# Mutating a nanobody against a DUF1285 protein

The target was a DUF1285 domain-containing protein from Gammaproteobacteria, and the binder was a 126-residue nanobody.

Target sequence: MSSLETIERLLKDQAGRPPIEKWQPALSGEIDIQILADGRWVHEGGEIKRHELVKLFASILRCEADGHYYLVTPVEKWRLQVEDLPLLIIDMEVGESTSEGRRIAVKTNVDTWHELGPQHRLSVTESPDSGEPRPAVSLEHGLSARVNRACFYRLVDLAEQHGDRLIVRSAGEQFELGRV

Starting nanobody: QVQLVESGGGLVQPGGSLRLSCAASGFDFDDYFLNWVRQPPGKGLEWVSGIIDFLNLTTYADSVEGRFTIIRDNDKKMVYLQMTSLKTEDTAVYYCAKDNLIRSLLNDGGGGFDSEGQGTQVTVSS

Modelled complex:
Amino acid sequence: MSSLETIERLLKDQAGRPPIEKWQPALSGEIDIQILADGRWVHEGGEIKRHELVKLFASILRCEADGHYYLVTPVEKWRLQVEDLPLLIIDMEVGESTSEGRRIAVKTNVDTWHELGPQHRLSVTESPDSGEPRPAVSLEHGLSARVNRACFYRLVDLAEQHGDRLIVRSAGEQFELGRV
Amino acid sequence: QVQLVESGGGLVQPGGSLRLSCAASGFDFDDYFLNWVRQPPGKGLEWVSGIIDFLNLTTYADSVEGRFTIIRDNDKKMVYLQMTSLKTEDTAVYYCAKDNLIRSLLNDGGGGFDSEGQGTQVTVSS
Repeated sequence: MSSLETIERLLKDQAGRPPIEKWQPALSGEIDIQILADGRWVHEGGEIKRHELVKLFASILRCEADGHYYLVTPVEKWRLQVEDLPLLIIDMEVGESTSEGRRIAVKTNVDTWHELGPQHRLSVTESPDSGEPRPAVSLEHGLSARVNRACFYRLVDLAEQHGDRLIVRSAGEQFELGRV
Repeated sequence: QVQLVESGGGLVQPGGSLRLSCAASGFDFDDYFLNWVRQPPGKGLEWVSGIIDFLNLTTYADSVEGRFTIIRDNDKKMVYLQMTSLKTEDTAVYYCAKDNLIRSLLNDGGGGFDSEGQGTQVTVSS
């Protein structure tokens, strides 16, 4: 199986996602759930350890224009808290071909795959305190994922230097990782 | 008015099978978490299985996983519980229940259901 065939399979395995963008329920209230910067979900002080439950909740999570995060069903909407970003990038796969070029897929901590490109853009900001890079990938429904250090280093290893800029390419897009 | 009507209970030997039915009306069937819960003799309610129509997802208590199957029929607004390999500890009154998804999942599907029916008796006895 070619590397591009692997990428295409991973992206297709996510078919059948719920159409949460169609649901406009009234606010039901706030729920004592916090998503921590390390990816843990905490309900009333206790970690939700069932991975399948976290994946289910992540599938109905959205960030609305007010900047708040909600779990949404057809009939309920609950505000929750997010410490940094709601998701993490924890793995990635790279495919190349002469006809399509490079395609990079990233994996979230809730086992979803997304292709870096026009729909899921990589951006890098700097921590104001340390100057360390803080890479993030945009996702659906107003969500974003923080790229972990191991994946960021892999992206740096794939980058080309254009002057003092490090540029990684995927799916016809270019993303600046930083300056050297 | 929300109504949930259970049927299909009965007496069956251990190892047998039974199919429970729940007829639902008075609400938008596809929008809610629908569940089977049961009350064994002298005990409180236990969550058995749930179906989340808008996610195409089914869930089961550990005690029944692999033996029970929850099924929906959206056209008829029916939920079924196909039970196989029945054991004496499955003896209970079985209820069909409607609940909000998020609260129910955080409580492992136990107690506090928004609505539930009158129940149907299942007795597993040699």

The target's site combined hydrophobic helix residues (L53, L56, F57, I60), strand residues (I33, H43, L71, T73, E76, W78) and loop residues including P18, W23, I31, R50, P74 and V75. Numbering runs sequentially along each chain, without an antibody scheme.

None of these binders was made or assayed; all structures and binding effects were computed. Each variant carried nanobody mutations and was compared with the parent sequence, the best design up to that point.

1. The D31R/Y32F/L55I/L106P change seemed to hurt predicted binding badly. No reliable complex emerged. In the parent, binder L106 lay against target I31, I33, H43 and F57, so proline may have removed that packing or distorted the loop, though its effect was not isolated.

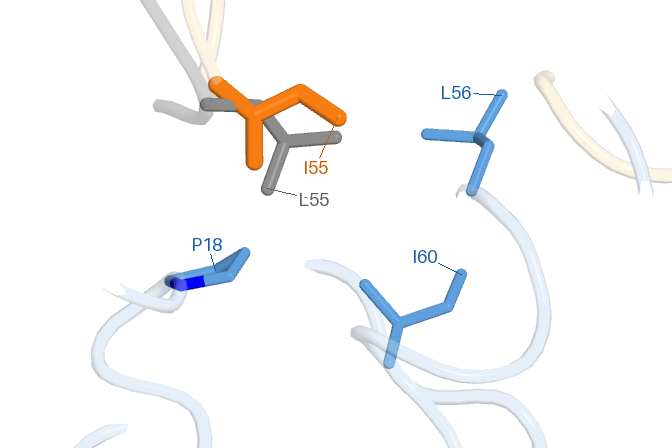
L55I is shown beside target P18, L56 and I60, with the old side chain gray, the new one orange and target residues blue. Each close-up shows one of several predicted models, with close polar atoms joined by dashes; the discussion ignores those that don't recur across predictions.

2. With D31E/L55I/L101I/L105I, the binder's modelled hold was looser. The pose shifted: binder residue 55 kept target P18 but lost L56, and binder N100 left target E76. The other mutated positions kept their partners. Isoleucine branches closer to the backbone than leucine, so these conservative mutations may have spoiled the fit.

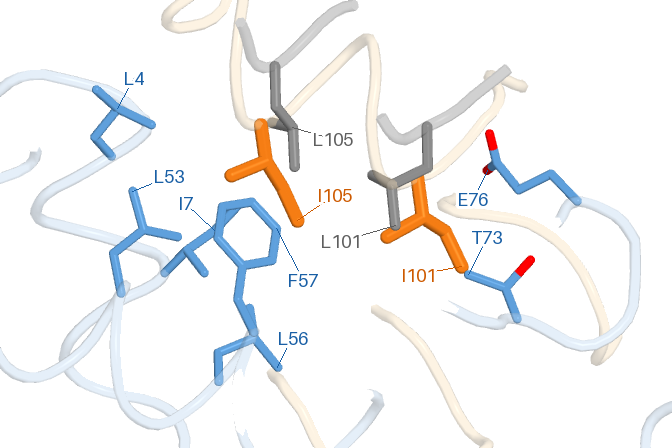
L105I and L101I are shown with target L53, L56, F57, T73 and E76.

3. Modelling F54M/N100R/I102L/L105D suggested far poorer binding. The nanobody could not be placed with confidence. Binder L105 had rested on target L53, L56 and F57, a hydrophobic patch unlikely to suit charged aspartate, although any of the mutations could have contributed.

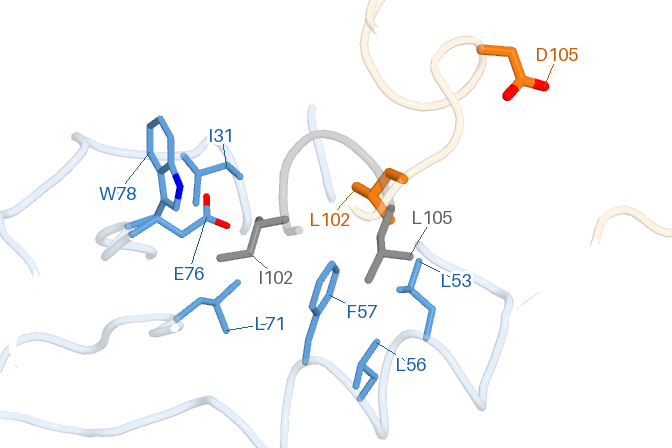
I102L and L105D are overlaid on the parent's pose, near target L53, F57, L71 and W78.

4. L101W lowered the predicted affinity. Tryptophan kept leucine's contact with target T73 and its backbone hydrogen bond to E76, and also reached F57 and I60. The extra contacts did not explain the decline; the large ring may have crowded the interface.

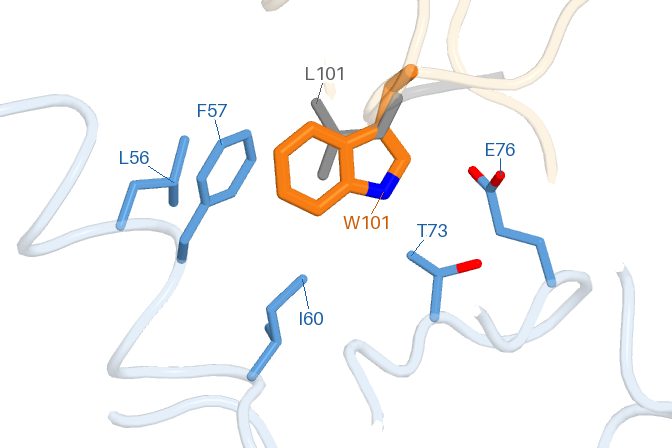
L101W is shown among target F57, I60, T73 and E76.

5. The Y32Q/I52R/F54L/D108Y change appeared to hurt computed binding severely, leaving no dependable pose. It removed binder Y32's ring from target V75, binder F54's ring from target W23, T73 and P74, and the charge that binder D108 had paired with target R50. These losses could not be weighed separately.

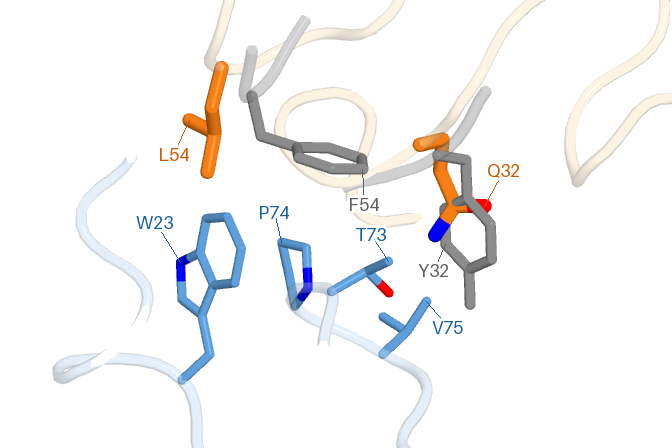
F54L and Y32Q are shown beside target W23, T73, P74 and V75.

6. With F54S/N100R/I102K/L105S, the expected hold was much looser, and the binding geometry was uncertain. Binder I102 had nestled among target F57, I60, L71, T73, E76 and W78. Lysine there, together with serines at 54 and 105, probably sacrificed much hydrophobic packing.

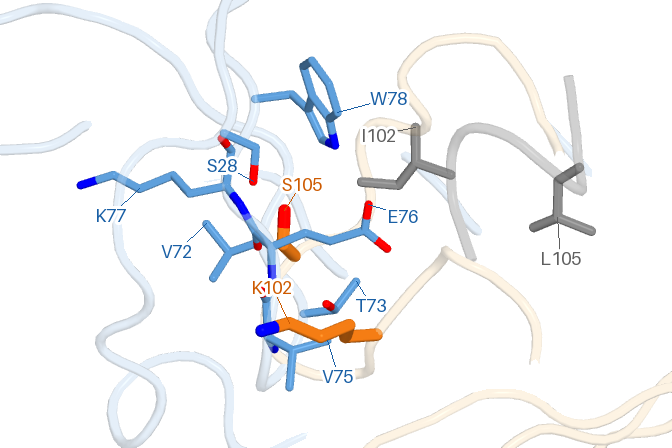
I102K and L105S are shown with target T73, V75, E76 and W78.

7. Modelling D28T/N100R/R103L/S104I suggested poorer binding. Binder N100 had packed against target E76, whereas arginine only grazed S28, V75 and E76. Binder L103 gained target W78, but the combination still fell short. Binder positions 28 and 104 made no lasting contact before or after.

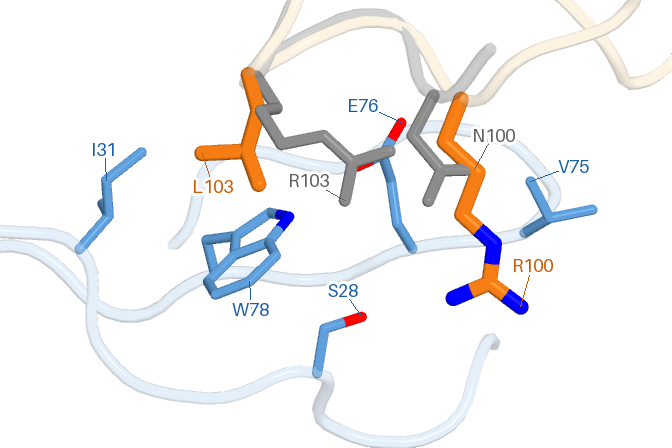
N100R and R103L are shown near target S28, V75, E76 and W78.

8. F54Y raised the predicted affinity. Tyrosine met the same target residues as phenylalanine, W23, T73 and P74, so the contacts did not explain the gain. It preserved an aromatic ring suited to tryptophan and proline, while adding a hydroxyl. This variant became the parent sequence.

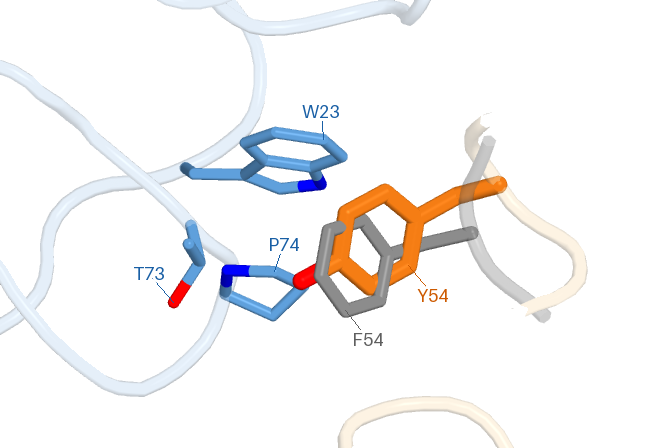
F54Y is shown beside target W23, T73 and P74.

9. The F33Y change seemed to do little to predicted binding. Neither ring engaged the target steadily. Binder I102 lost its backbone hydrogen bond to target E76 without evident cost, and the parent was retained.

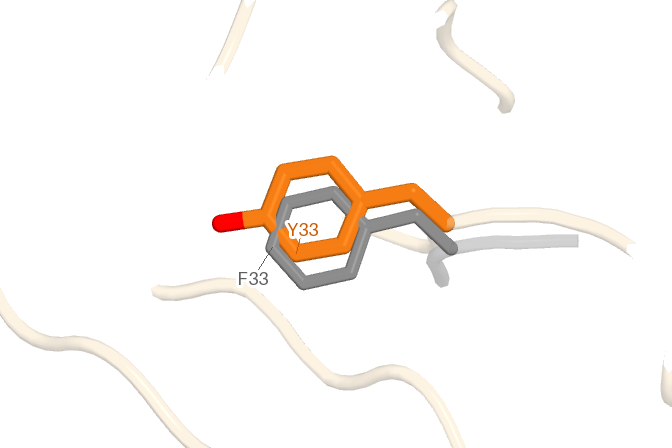
F33Y is shown with no target residue close enough to draw.

10. With S104K, the computed hold was looser. Neither serine nor lysine made persistent contact with the target, so the contacts offered no explanation. An effect of the added charge or of loop conformation was possible.

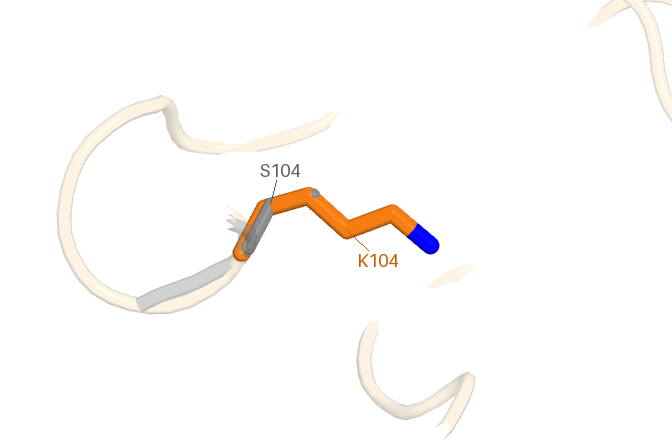
S104K is shown without any nearby target residue.

11. Modelling I52A suggested essentially unchanged binding. Binder position 52 had no stable target partner with either side chain. Elsewhere, binder I102 lost its hydrogen bond to target E76, and binder L105 moved off target L56. The mutation was not adopted here.

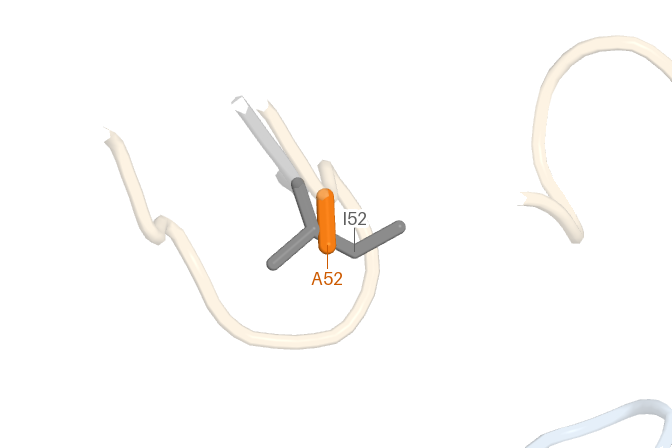
I52A is shown with no target residue in drawing range.

12. I102S sharply lowered the predicted affinity, and no convincing complex remained. This single mutation isolated the importance of binder I102. Small, polar serine presumably could not fill the hydrophobic space among target F57, I60, L71 and W78.

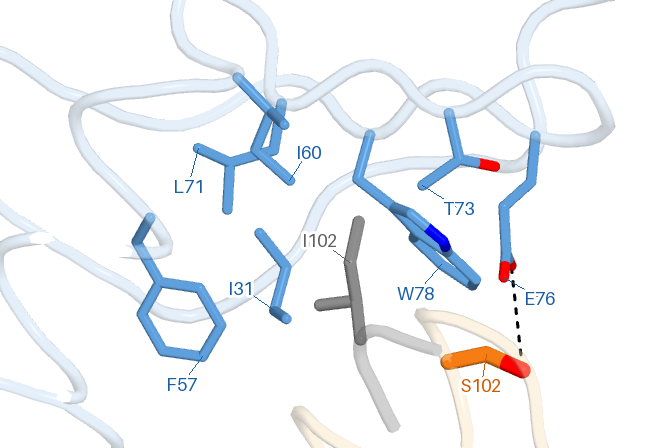
I102S is shown with target F57, I60, L71 and W78.

13. The I102W change seemed to hurt modelled binding greatly. Tryptophan touched only target I31 and W78, giving up F57, I60, L71, T73 and E76. Binder L101 gained target F57, but binder N100 lost target E76 and binder L106 lost target I31. Taken with I102S, this implied that position 102 needed the proper size as well as hydrophobicity.

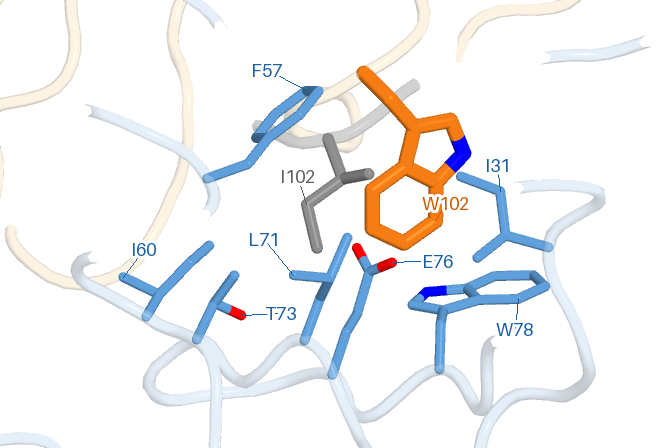
I102W is shown with target I31, F57, L71 and W78.

14. With Y54F/L57K/N100M/L105F, the predicted hold was far looser. Binder L57 had leaned on target L56, which lysine scarcely reached, while the other mutated positions kept their partners. Reversing the favorable F54Y mutation probably contributed, and a bulkier residue at 105 may have done so too.

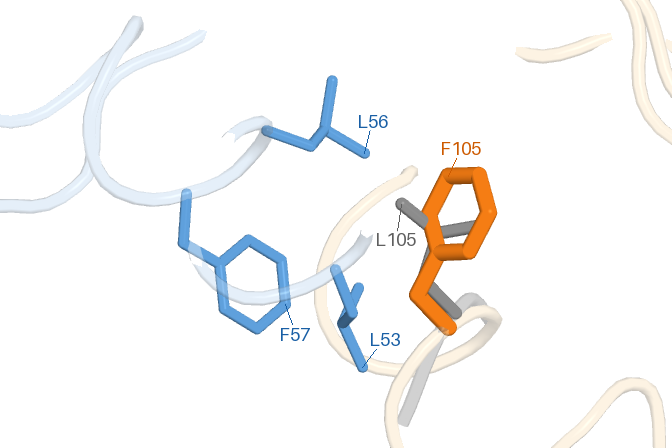
L105F is shown against target L53, L56 and F57.

15. Modelling L105Y suggested much poorer binding. Tyrosine still touched target L53, L56 and F57, so no lost partner accounted for the drop. This helical surface apparently suited leucine's shape better than a broad ring with a polar tip.

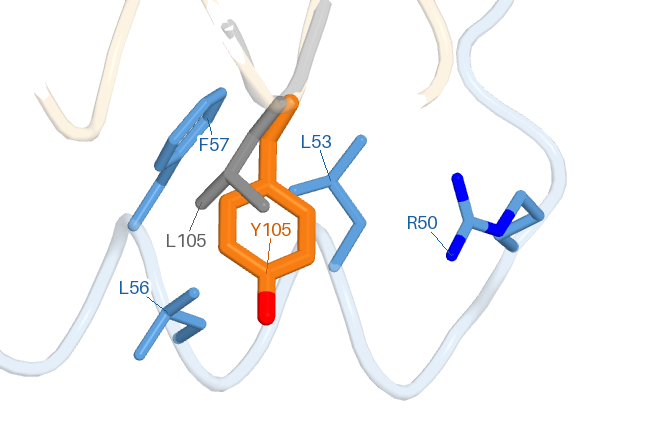
L105Y is shown near target R50, L53, L56 and F57.

16. D31I/Y54Q/I102N/R103I greatly lowered the expected affinity. No trustworthy pose was found. Polar amides replaced both the binder ring facing target W23 and the isoleucine facing target F57 and L71. Given the I102S result, I102N was a plausible cause, though not a demonstrated one.

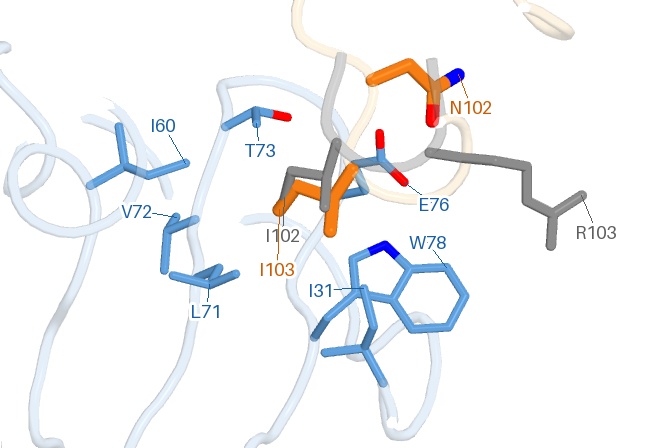
I102N and R103I are shown with target I31, I60, L71 and W78.

17. The F33Y/I52A/N100G/D108G change seemed to help predicted binding. Binder G100 only brushed target E76, where asparagine had packed. Binder D108 had already lost its salt bridge to target R50 in the parent, and glycine grazed that residue. Binder positions 33 and 52 still lacked steady contacts, and binder I102 lost both its packing and its hydrogen bond with target E76. The contacts therefore did not explain the gain. F33Y and I52A had each been neutral alone, hinting that the glycines relaxed the loop or that the mutations acted together. All four were carried into the new parent sequence.

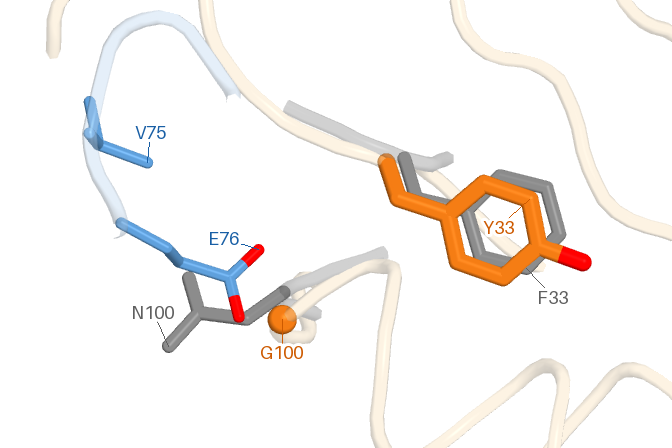
N100G and F33Y are shown with target V75 and E76.

18. With G100R/R103L/G112P/D114E, the modelled hold was neither clearly tighter nor looser. Binder R100 and I102 restored packing against target E76, and binder L103 added target I31 to the W78 contact that arginine had made. Binder positions 112 and 114 remained without steady partners. The added contacts brought no net benefit, and the parent was kept.

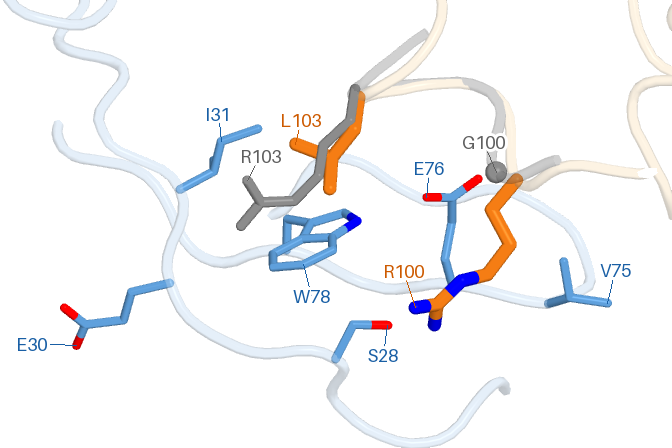
R103L and G100R are shown near target I31, E76 and W78.

The best design was variant 17, carrying F33Y/I52A/F54Y/N100G/D108G. It was predicted to bind far better than the starting nanobody, with a confidently modelled interface.

Final nanobody: QVQLVESGGGLVQPGGSLRLSCAASGFDFDDYYLNWVRQPPGKGLEWVSGIADYLNLTTYADSVEGRFTIIRDNDKKMVYLQMTSLKTEDTAVYYCAKDGLIRSLLNGGGGGFDSEGQGTQVTVSS

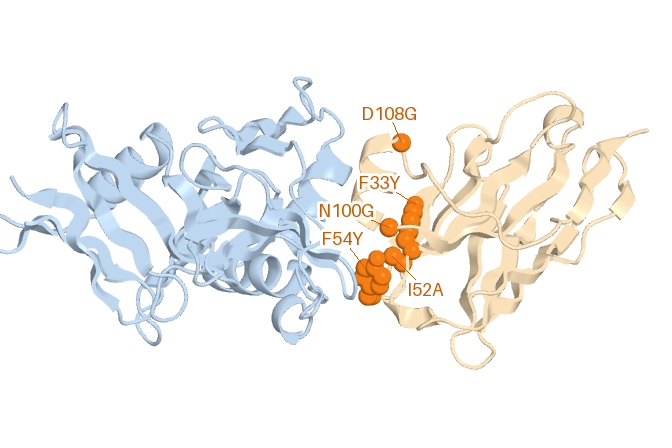
The final complex is shown with the target pale blue, the binder pale orange and side chains that differ from the start as orange spheres.

The predictions favored a binder loop of closely fitting aliphatic side chains. Binder I102 sat among target F57, I60, L71, T73 and W78, and binder L105 covered target L53 and F57. Binder L101 met target T73 and hydrogen-bonded through its backbone to target E76. Binder L106 lay against target I31, I33, H43 and F57, although it was never mutated alone.

Outside that loop, tyrosine was preferred to phenylalanine at binder position 54, facing target W23, T73 and P74. Binder D31 and Y32 met target V75, and binder L55 and L57 met target L56, but their individual requirements were not isolated. Glycines at binder positions 100 and 108 were favored in combination with Y33 and A52, and the starting salt bridge appeared dispensable.

The binder mutations to avoid were polar residues or tryptophan at 102, tryptophan at 101, aromatic rings at 105 and lysine at 104. On this target, predicted binding seemed to depend more on side-chain fit than on added contacts.